Mutating a nanobody against an Acetobacteraceae ester cyclase

Target, an ester cyclase from Acetobacteraceae: MSPAEEANAAAIRAFYAELWEQGDLSRLPALMHEEVAFQGTFGQVMRGHDAFAAYVRSVRLAFSEYRCDVRDLLAQDDRVAARVGFSGRHEAGPFLDFPPTGRNLTWEGVGFFRLEAGRIRHLWVMGDMLGLLGQLKG

Starting nanobody, numbered sequentially along the chain: QWQLVESGGGLVQAGGSLRLSCTASGFNIKYSLVGWYRQTAGNEREWVAFISIFGSPVYADSVKGRFTISRDNAKNTVYLQMNSLKPEDTAVYYCATDNPRKTGHFSWGQGTPVTVSS

Predicted complex (target, then binder):
């Protein structure tokens, strides 16, 4: 990998470790552009730091013991693709329109990132929705 | 400083309706998950409804079809329309939001009491 590709890979590992697993939203401006665009499995396109922070807070509220583990990562040019494992106990807030279930959930997702000057500009994510819905339903 | 203020509670006969309001100041409710909880004396707060920035409203089974949660971003307010009220709906109703500064935590309003008489 080039030095720029190595830096981009490190930025995405920090994104998952710091924003998601640690819940440290103070790191958001260093990791993401002010006009970041992101899109989830449901096709919703959201923009900016406030919307992304709200998304992180809503997911983090739903789970205690939230964990996030980068299992595979490829960086090329200004892009990074990551396969990520997630787990947590669904006990406080809603998740995927389910009220708290009390269940321990585990799932994987994939993120495709484009970076500019070492910060995320675009993010597309897809999660294992069938597996998640099966666990949420019981 | 930011805060949540509930209003609209009161005394109502069974079968009646009330609309509760939760108005935020100091932060933008557009970017918040907002929920309603209720509590009777000696019991833990019971979840009633959620509305998020992304998803459809979600309701507890005991209130589905009778209660409707909605958001007015221009007024920075979330509403709970409570129809076909029953004596078992008697409680102090609390508005709650995800804490804008600390993930994994709720911030709460002061509560608004609702009494449903038979």
């Amino acid at each position: 990998m080039s030095p720029a590709e190595e830096a981009n890979a490190a930025a995405i590992r920090a994104f998952y470790a710091e924003l998601w697993e640690q819940g440290d939203l103070s790191r958001l401006p260093a990791l993401m552009h002010e006009e970041v665009a992101f899109q989830g499995t449901f096709g919703q396109v959201m923009r900016g730091h406030d919307a992304f922070a709200a998304y992180v807070r809503s997911v983090r509220l739903a789970f205690s013991e939230y964990r996030c583990d980068v299992r595979d990562l490829l960086a090329q040019d200004d892009r990074v693709a990551a396969r990520v494992g997630f787990s947590g106990r669904h006990e406080a807030g809603p998740f995927l329109d389910f009220p708290p279930t009390g269940r321990n959930l585990t799932w994987e997702g994939v993120g495709f990132f484009r970076l500019e000057a070492g910060r995320i500009r675009h993010l597309w994510v897809m999660g294992d929705m069938l597996g998640l819905l099966g666990q949420l339903k019981g | 400083q930011w805060q949540l203020v509930e209003s609209g509670g009161g005394l109502v006969q069974a079968g009646g309706s009330l609309r509760l309001s939760c108005t935020a100041s100091g932060f933008n409710i557009k970017y918040s998950l907002v929920g309603w909880y209720r509590q009777t004396a000696g019991n833990e707060r019971e979840w009633v409804a959620f509305i998020s920035i992304f998803g459809s409203p979600v309701y507890a089974d005991s209130v589905k079809g009778r209660f409707t949660i909605s958001r007015d971003n221009a007024k920075n307010t979330v509403y709970l329309q409570m129809n076909s009220l029953k004596p078992e709906d008697t409680a102090v109703y609390y508005c709650a939001t995800d804490n804008p500064r600390k993930t994994g935590h709720f911030s709460w309003g002061q509560g608004t009491p609702v009494t449903v008489s038979s």

The structures and binding changes here were all computed, and none was measured at the bench.

1. The mutant carrying Y31M, L33I and T103F was classified by prediction as affinity-reducing. In the starting nanobody, Y31 of CDR1 lay against target D50 and A51, L33 touched target P94, and T103 of CDR3 hydrogen-bonded to the backbone of target G23. The candidate could not be placed reliably, and no single mutation could be blamed. The starting design remained the parent.

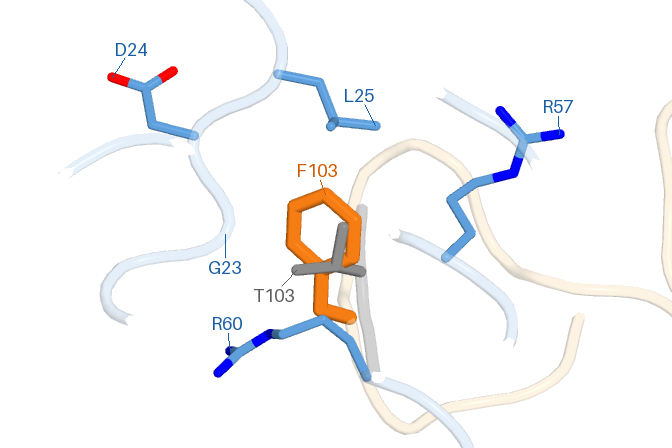
T103F laid onto the earlier design's pose near target G23, L25 and R60, with the old side chain gray, the new one orange and target residues blue. Each close-up shows one of several predicted models, with close polar atoms joined by dashes; the text goes by what most predictions agree on, which may be fewer bonds.

2. With Y31T present, the binder's hold was predicted to loosen greatly. The complex became too uncertain to show new contacts. Threonine is short and branches near the backbone, so it probably could not cover target D50 and A51 as the ring had. Y31 stayed.

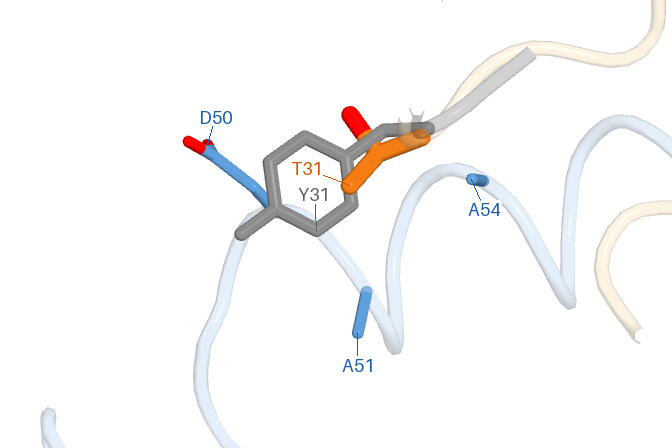
Y31T beside target D50, A51 and A54.

3. Y31Q, compared with the parent, was predicted to reduce affinity sharply. Again no dependable binding mode emerged, and the mutation was dropped. Glutamine reaches farther than threonine, which suggested that this patch of target helix needed nonpolar surface as well as length.

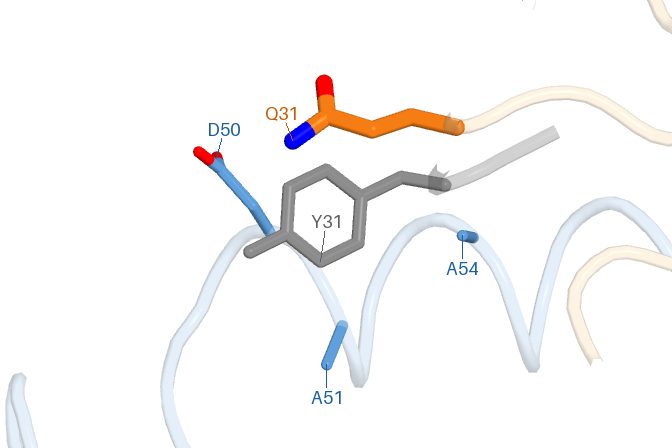
Y31Q beside target D50, A51 and A54.

4. Once S56R and F106W were in the sequence, computed affinity was higher. In CDR2, S56 had only grazed target D97, whereas the longer, positive arginine lay against it and formed a salt bridge. In CDR3, tryptophan kept phenylalanine's contact with target L61 and added a hydrogen bond to the backbone of target A92. Either mutation could have supplied the gain, and both were carried forward.

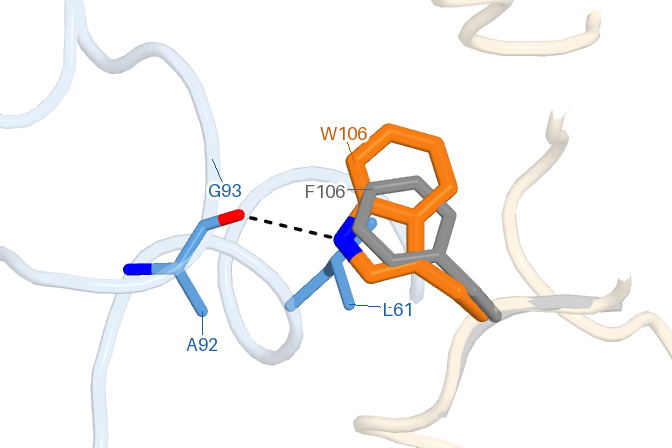
F106W with target L61, A92 and G93.

5. Versus the parent, L33V bound better in the prediction. Leucine at this CDR1 position had touched target S58 and P94. Valine kept both and added target L61, while binder Y31 picked up target A54. The smaller side chain may have let the loop settle closer to the helix. This candidate became the parent.

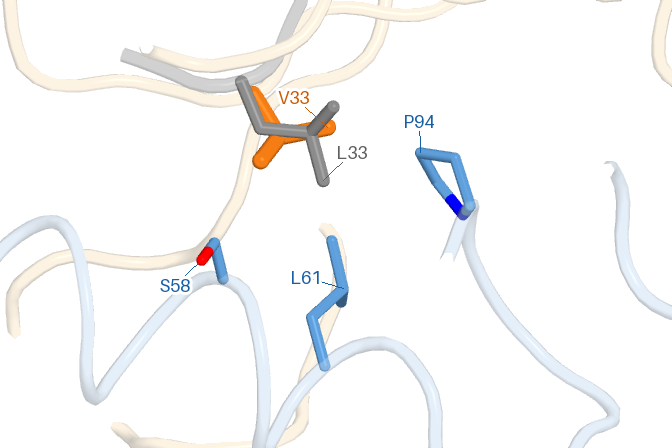
L33V among target S58, L61 and P94.

6. H105K was best thought of as neutral for predicted binding. Histidine and lysine alike only brushed target L61 from CDR3. Binder T103 gained contacts with target L25 and R57 and a hydrogen bond to target R60, but these brought no clear benefit, so H105 stayed.

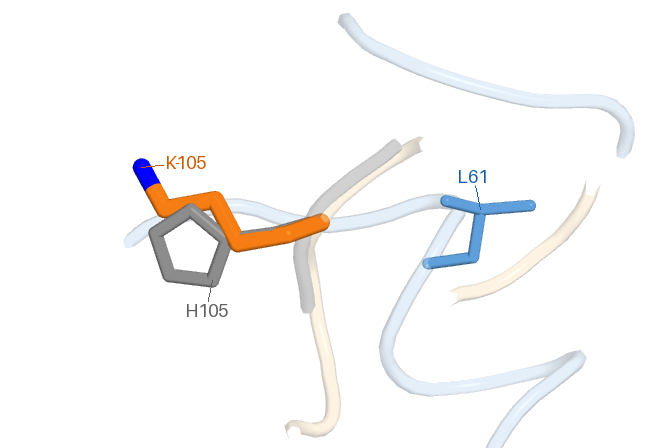
H105K near target L61.

7. The double mutant D98G and P100N was classed as strongly affinity-reducing in the calculation. In CDR3, D98 had formed a salt bridge with target R57, which glycine could not supply, and binder Y31 also lost its backbone hydrogen bond to that arginine. Binder position 100 hardly met the target either way. The lost charge pair was the likelier cause, though both mutations could have loosened the loop. Neither was kept.

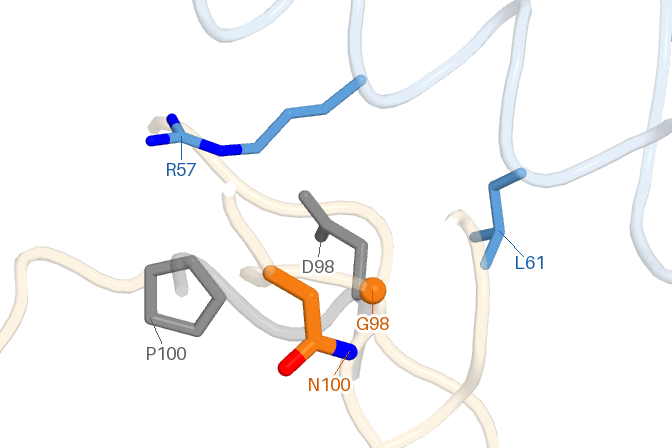
D98G and P100N with target R57 and L61.

8. When D98V was present, the modelled grip on the target weakened greatly. Valine rested against target R57 and L61 but made no salt bridge, and binder T103 lost its hydrogen bond to target G23. Nonpolar contact apparently could not replace a carboxylate facing the arginine. D98 was retained.

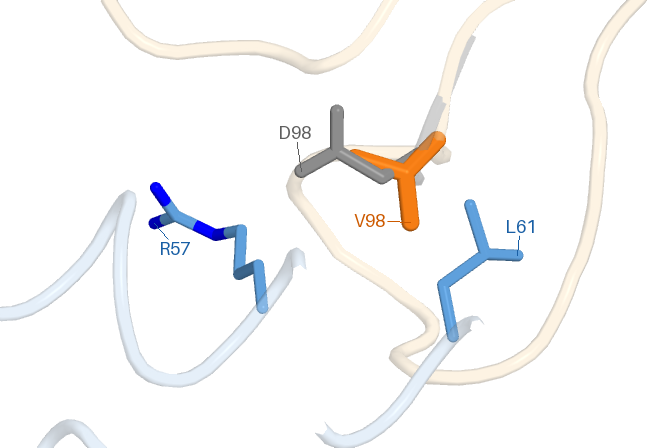
D98V with target R57 and L61.

9. N99R, set against the parent, was predicted to reduce affinity. Both side chains at this CDR3 position scarcely reached target R57, and binder T103 even gained contacts with target L25 and R60, so the contacts did not explain the decline. Repulsion from the target's arginines was one possibility. The parent stood.

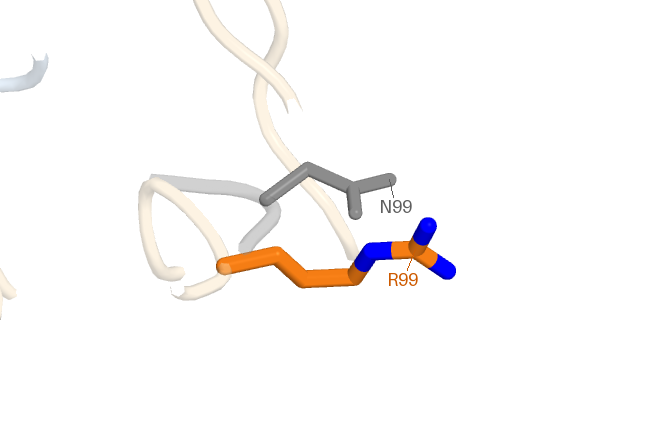
N99R, with no target residue close enough to be drawn.

10. Once V58W was introduced, expected affinity was much lower. Valine in CDR2 had fitted against target D97, F98 and P99. Tryptophan kept only D97, gaining a hydrogen bond to its backbone. The large ring probably could not sit snugly along this target loop, and the candidate was discarded.

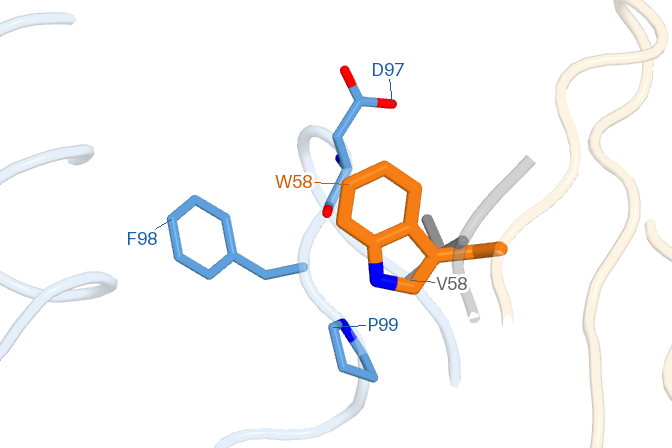
V58W against target D97, F98 and P99.

11. Versus the parent, W106L was computed to bind worse. Leucine still touched target L61, but it has no side-chain donor, and the hydrogen bond to the backbone of target A92 disappeared. That pointed to a role for the indole NH, the broad ring, or both. W106 stayed.

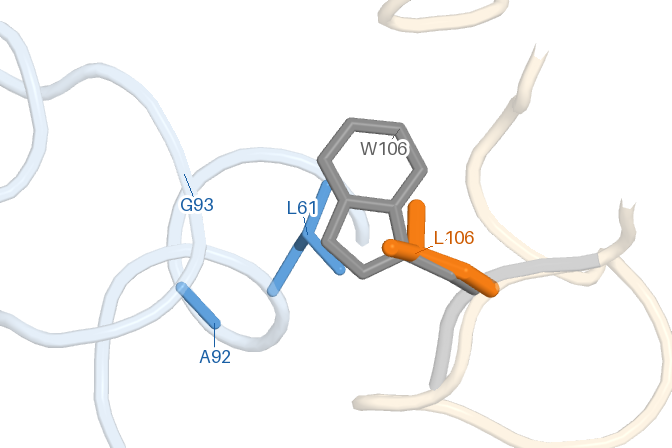
W106L with target L61, A92 and G93.

12. Together, V33L, F50P and R56E amounted to a large downgrade in predicted binding, with no trustworthy placement. They reversed the helpful valine, removed a CDR2 ring that had lain on target P94 and P100, and put a negative charge where arginine had paired with target D97. Each was plausibly harmful, and none was kept.

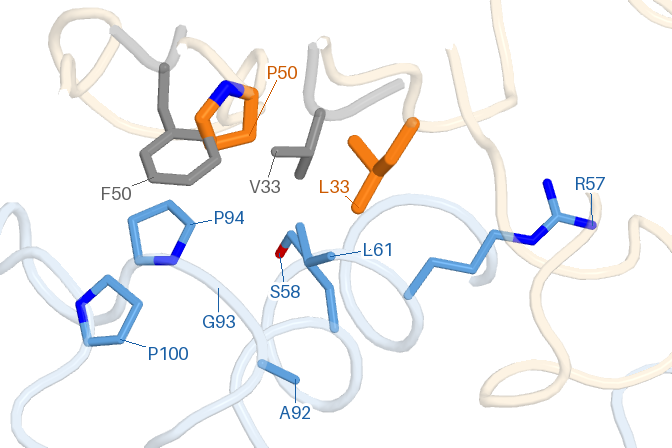
V33L and F50P near target S58, L61, P94 and P100.

13. Mutant W106N fell into the strongly affinity-reducing class by prediction and was dropped. No reliable complex remained to inspect. Asparagine can donate hydrogen bonds, but it was probably too short and polar to span target L61 and A92. Its larger penalty than leucine's suggested that hydrophobic bulk mattered here.

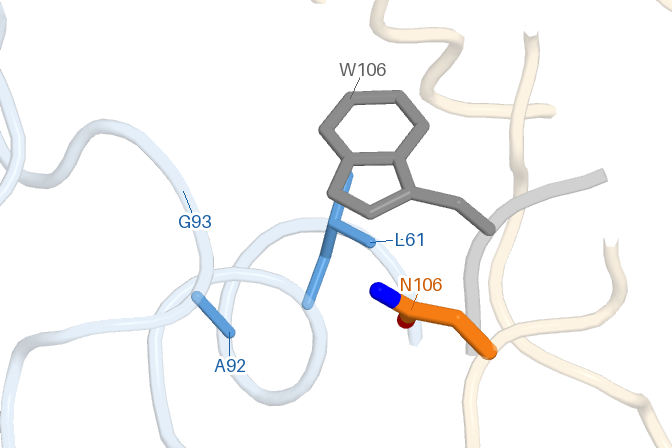
W106N with target L61, A92 and G93.

14. With S32H in place, the binder's hold was expected to tighten. Serine in CDR1 had made no consistent target contact, whereas histidine lay against target R57, already the partner of binder D98. The ring presumably filled unused space beside the arginine. S32H joined the parent.

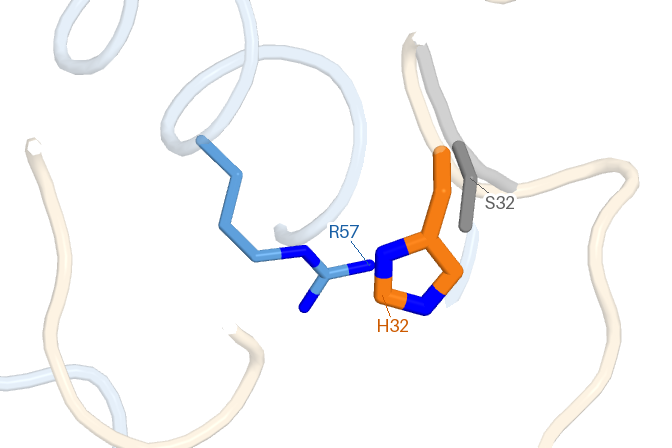
S32H beside target R57.

15. F50S, V58Y and W106F, compared with the parent, were predicted to reduce affinity severely, leaving the binding mode unresolved. Serine removed the ring facing target P94 and P100, tyrosine added bulk near target D97 and P99, and phenylalanine lacked the donor for target A92. Their shares could not be separated, and all were set aside.

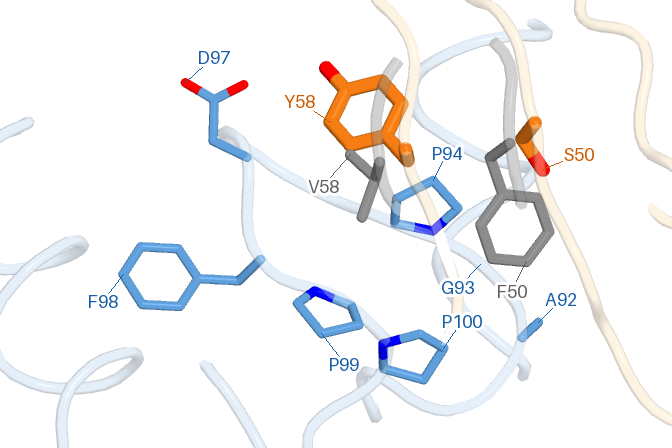
V58Y and F50S near target P94, D97, P99 and P100.

16. Once F50G and N99L were in, modelled affinity was far lower. Neither new residue held a lasting target contact, and binder V33 lost target P94, although binder W47 and V58 picked it up. Since N99 had been peripheral, the missing ring was the stronger suspect. The parent was unchanged.

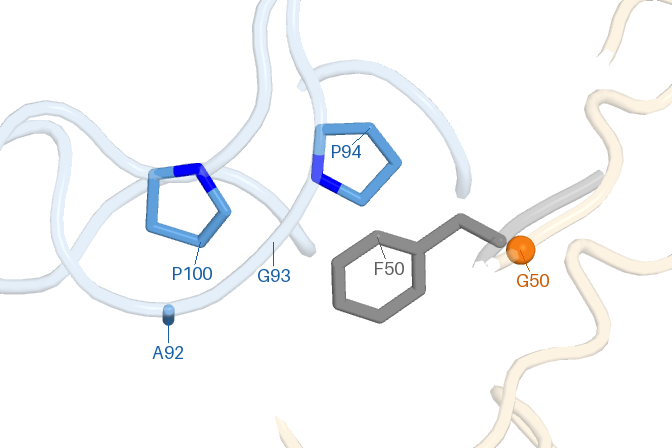
F50G with target A92, G93, P94 and P100.

17. Versus the parent, F50N bound far worse in the calculation. Asparagine still touched target P94 but not P100. Binder V33 also lost target P94, and framework residue W47 lost target P100. This single mutation suggested that the phenyl ring, well suited to lying on prolines, also supported its neighbours' contacts. F50 stayed.

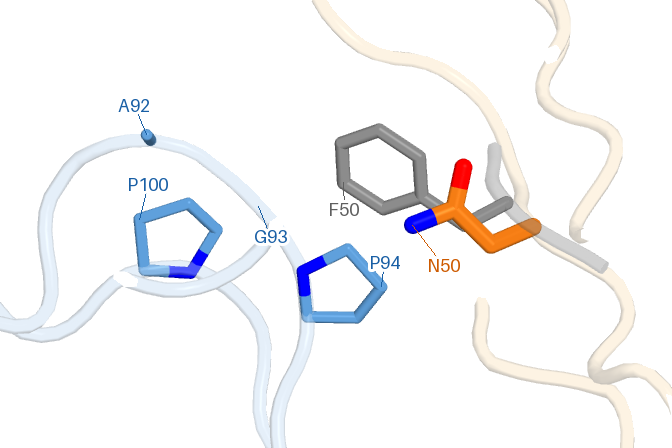
F50N with target A92, G93, P94 and P100.

18. Y31L, T103V and H105R could together be thought of as an upgrade to predicted binding. L31 gave up target A51 but kept target D50 and A54 and the backbone hydrogen bond to target R57. V103 lost threonine's hydrogen bond to target G23, stayed against target G23 and R60, and added target L25. R105, like histidine, merely skimmed target L61. Better nonpolar fit was a plausible reason, but no mutation was isolated. All three were kept.

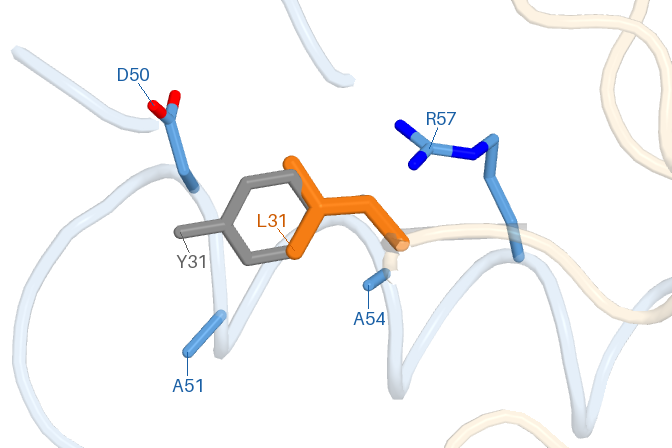
Y31L with target D50, A51, A54 and R57.

That candidate was the best overall, with predicted binding far better than the start. It carried Y31L, S32H, L33V, S56R, T103V, H105R and F106W.

Final nanobody: QWQLVESGGGLVQAGGSLRLSCTASGFNIKLHVVGWYRQTAGNEREWVAFISIFGRPVYADSVKGRFTISRDNAKNTVYLQMNSLKPEDTAVYYCATDNPRKVGRWSWGQGTPVTVSS

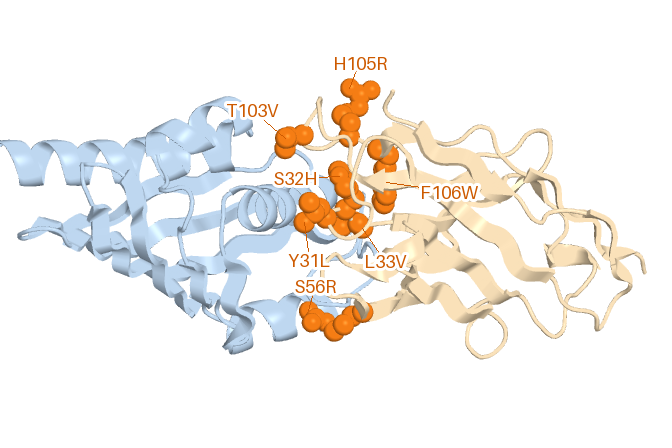
The whole final complex, with the target pale blue, the binder pale orange and side chains that differ from the start as orange spheres.

Along the target's helix, the predictions favored surrounding target R57 with an aspartate at binder position 98 and a histidine at 32. They preferred valine to leucine at binder 33, and tryptophan at 106, where it reached both target L61 and the A92 backbone. Binder 31 accommodated tyrosine or leucine, consistent with a need for substantial nonpolar surface.

Against the target's proline-rich loop, they favored phenylalanine at binder 50 and a compact valine at 58. Binder R56, opposite target D97, and V103, beside target L25, belonged to improved candidates but were never tested alone. Binder W47, I53 and F54 also supplied hydrophobic contacts and were never varied.

The predictions argued against small or polar replacements at binder 31, 50 and 106, removing the charge at 98, a bulky ring at 58, and arginine at 99. An added hydrogen bond was not enough to improve predicted binding when close packing was lost with it.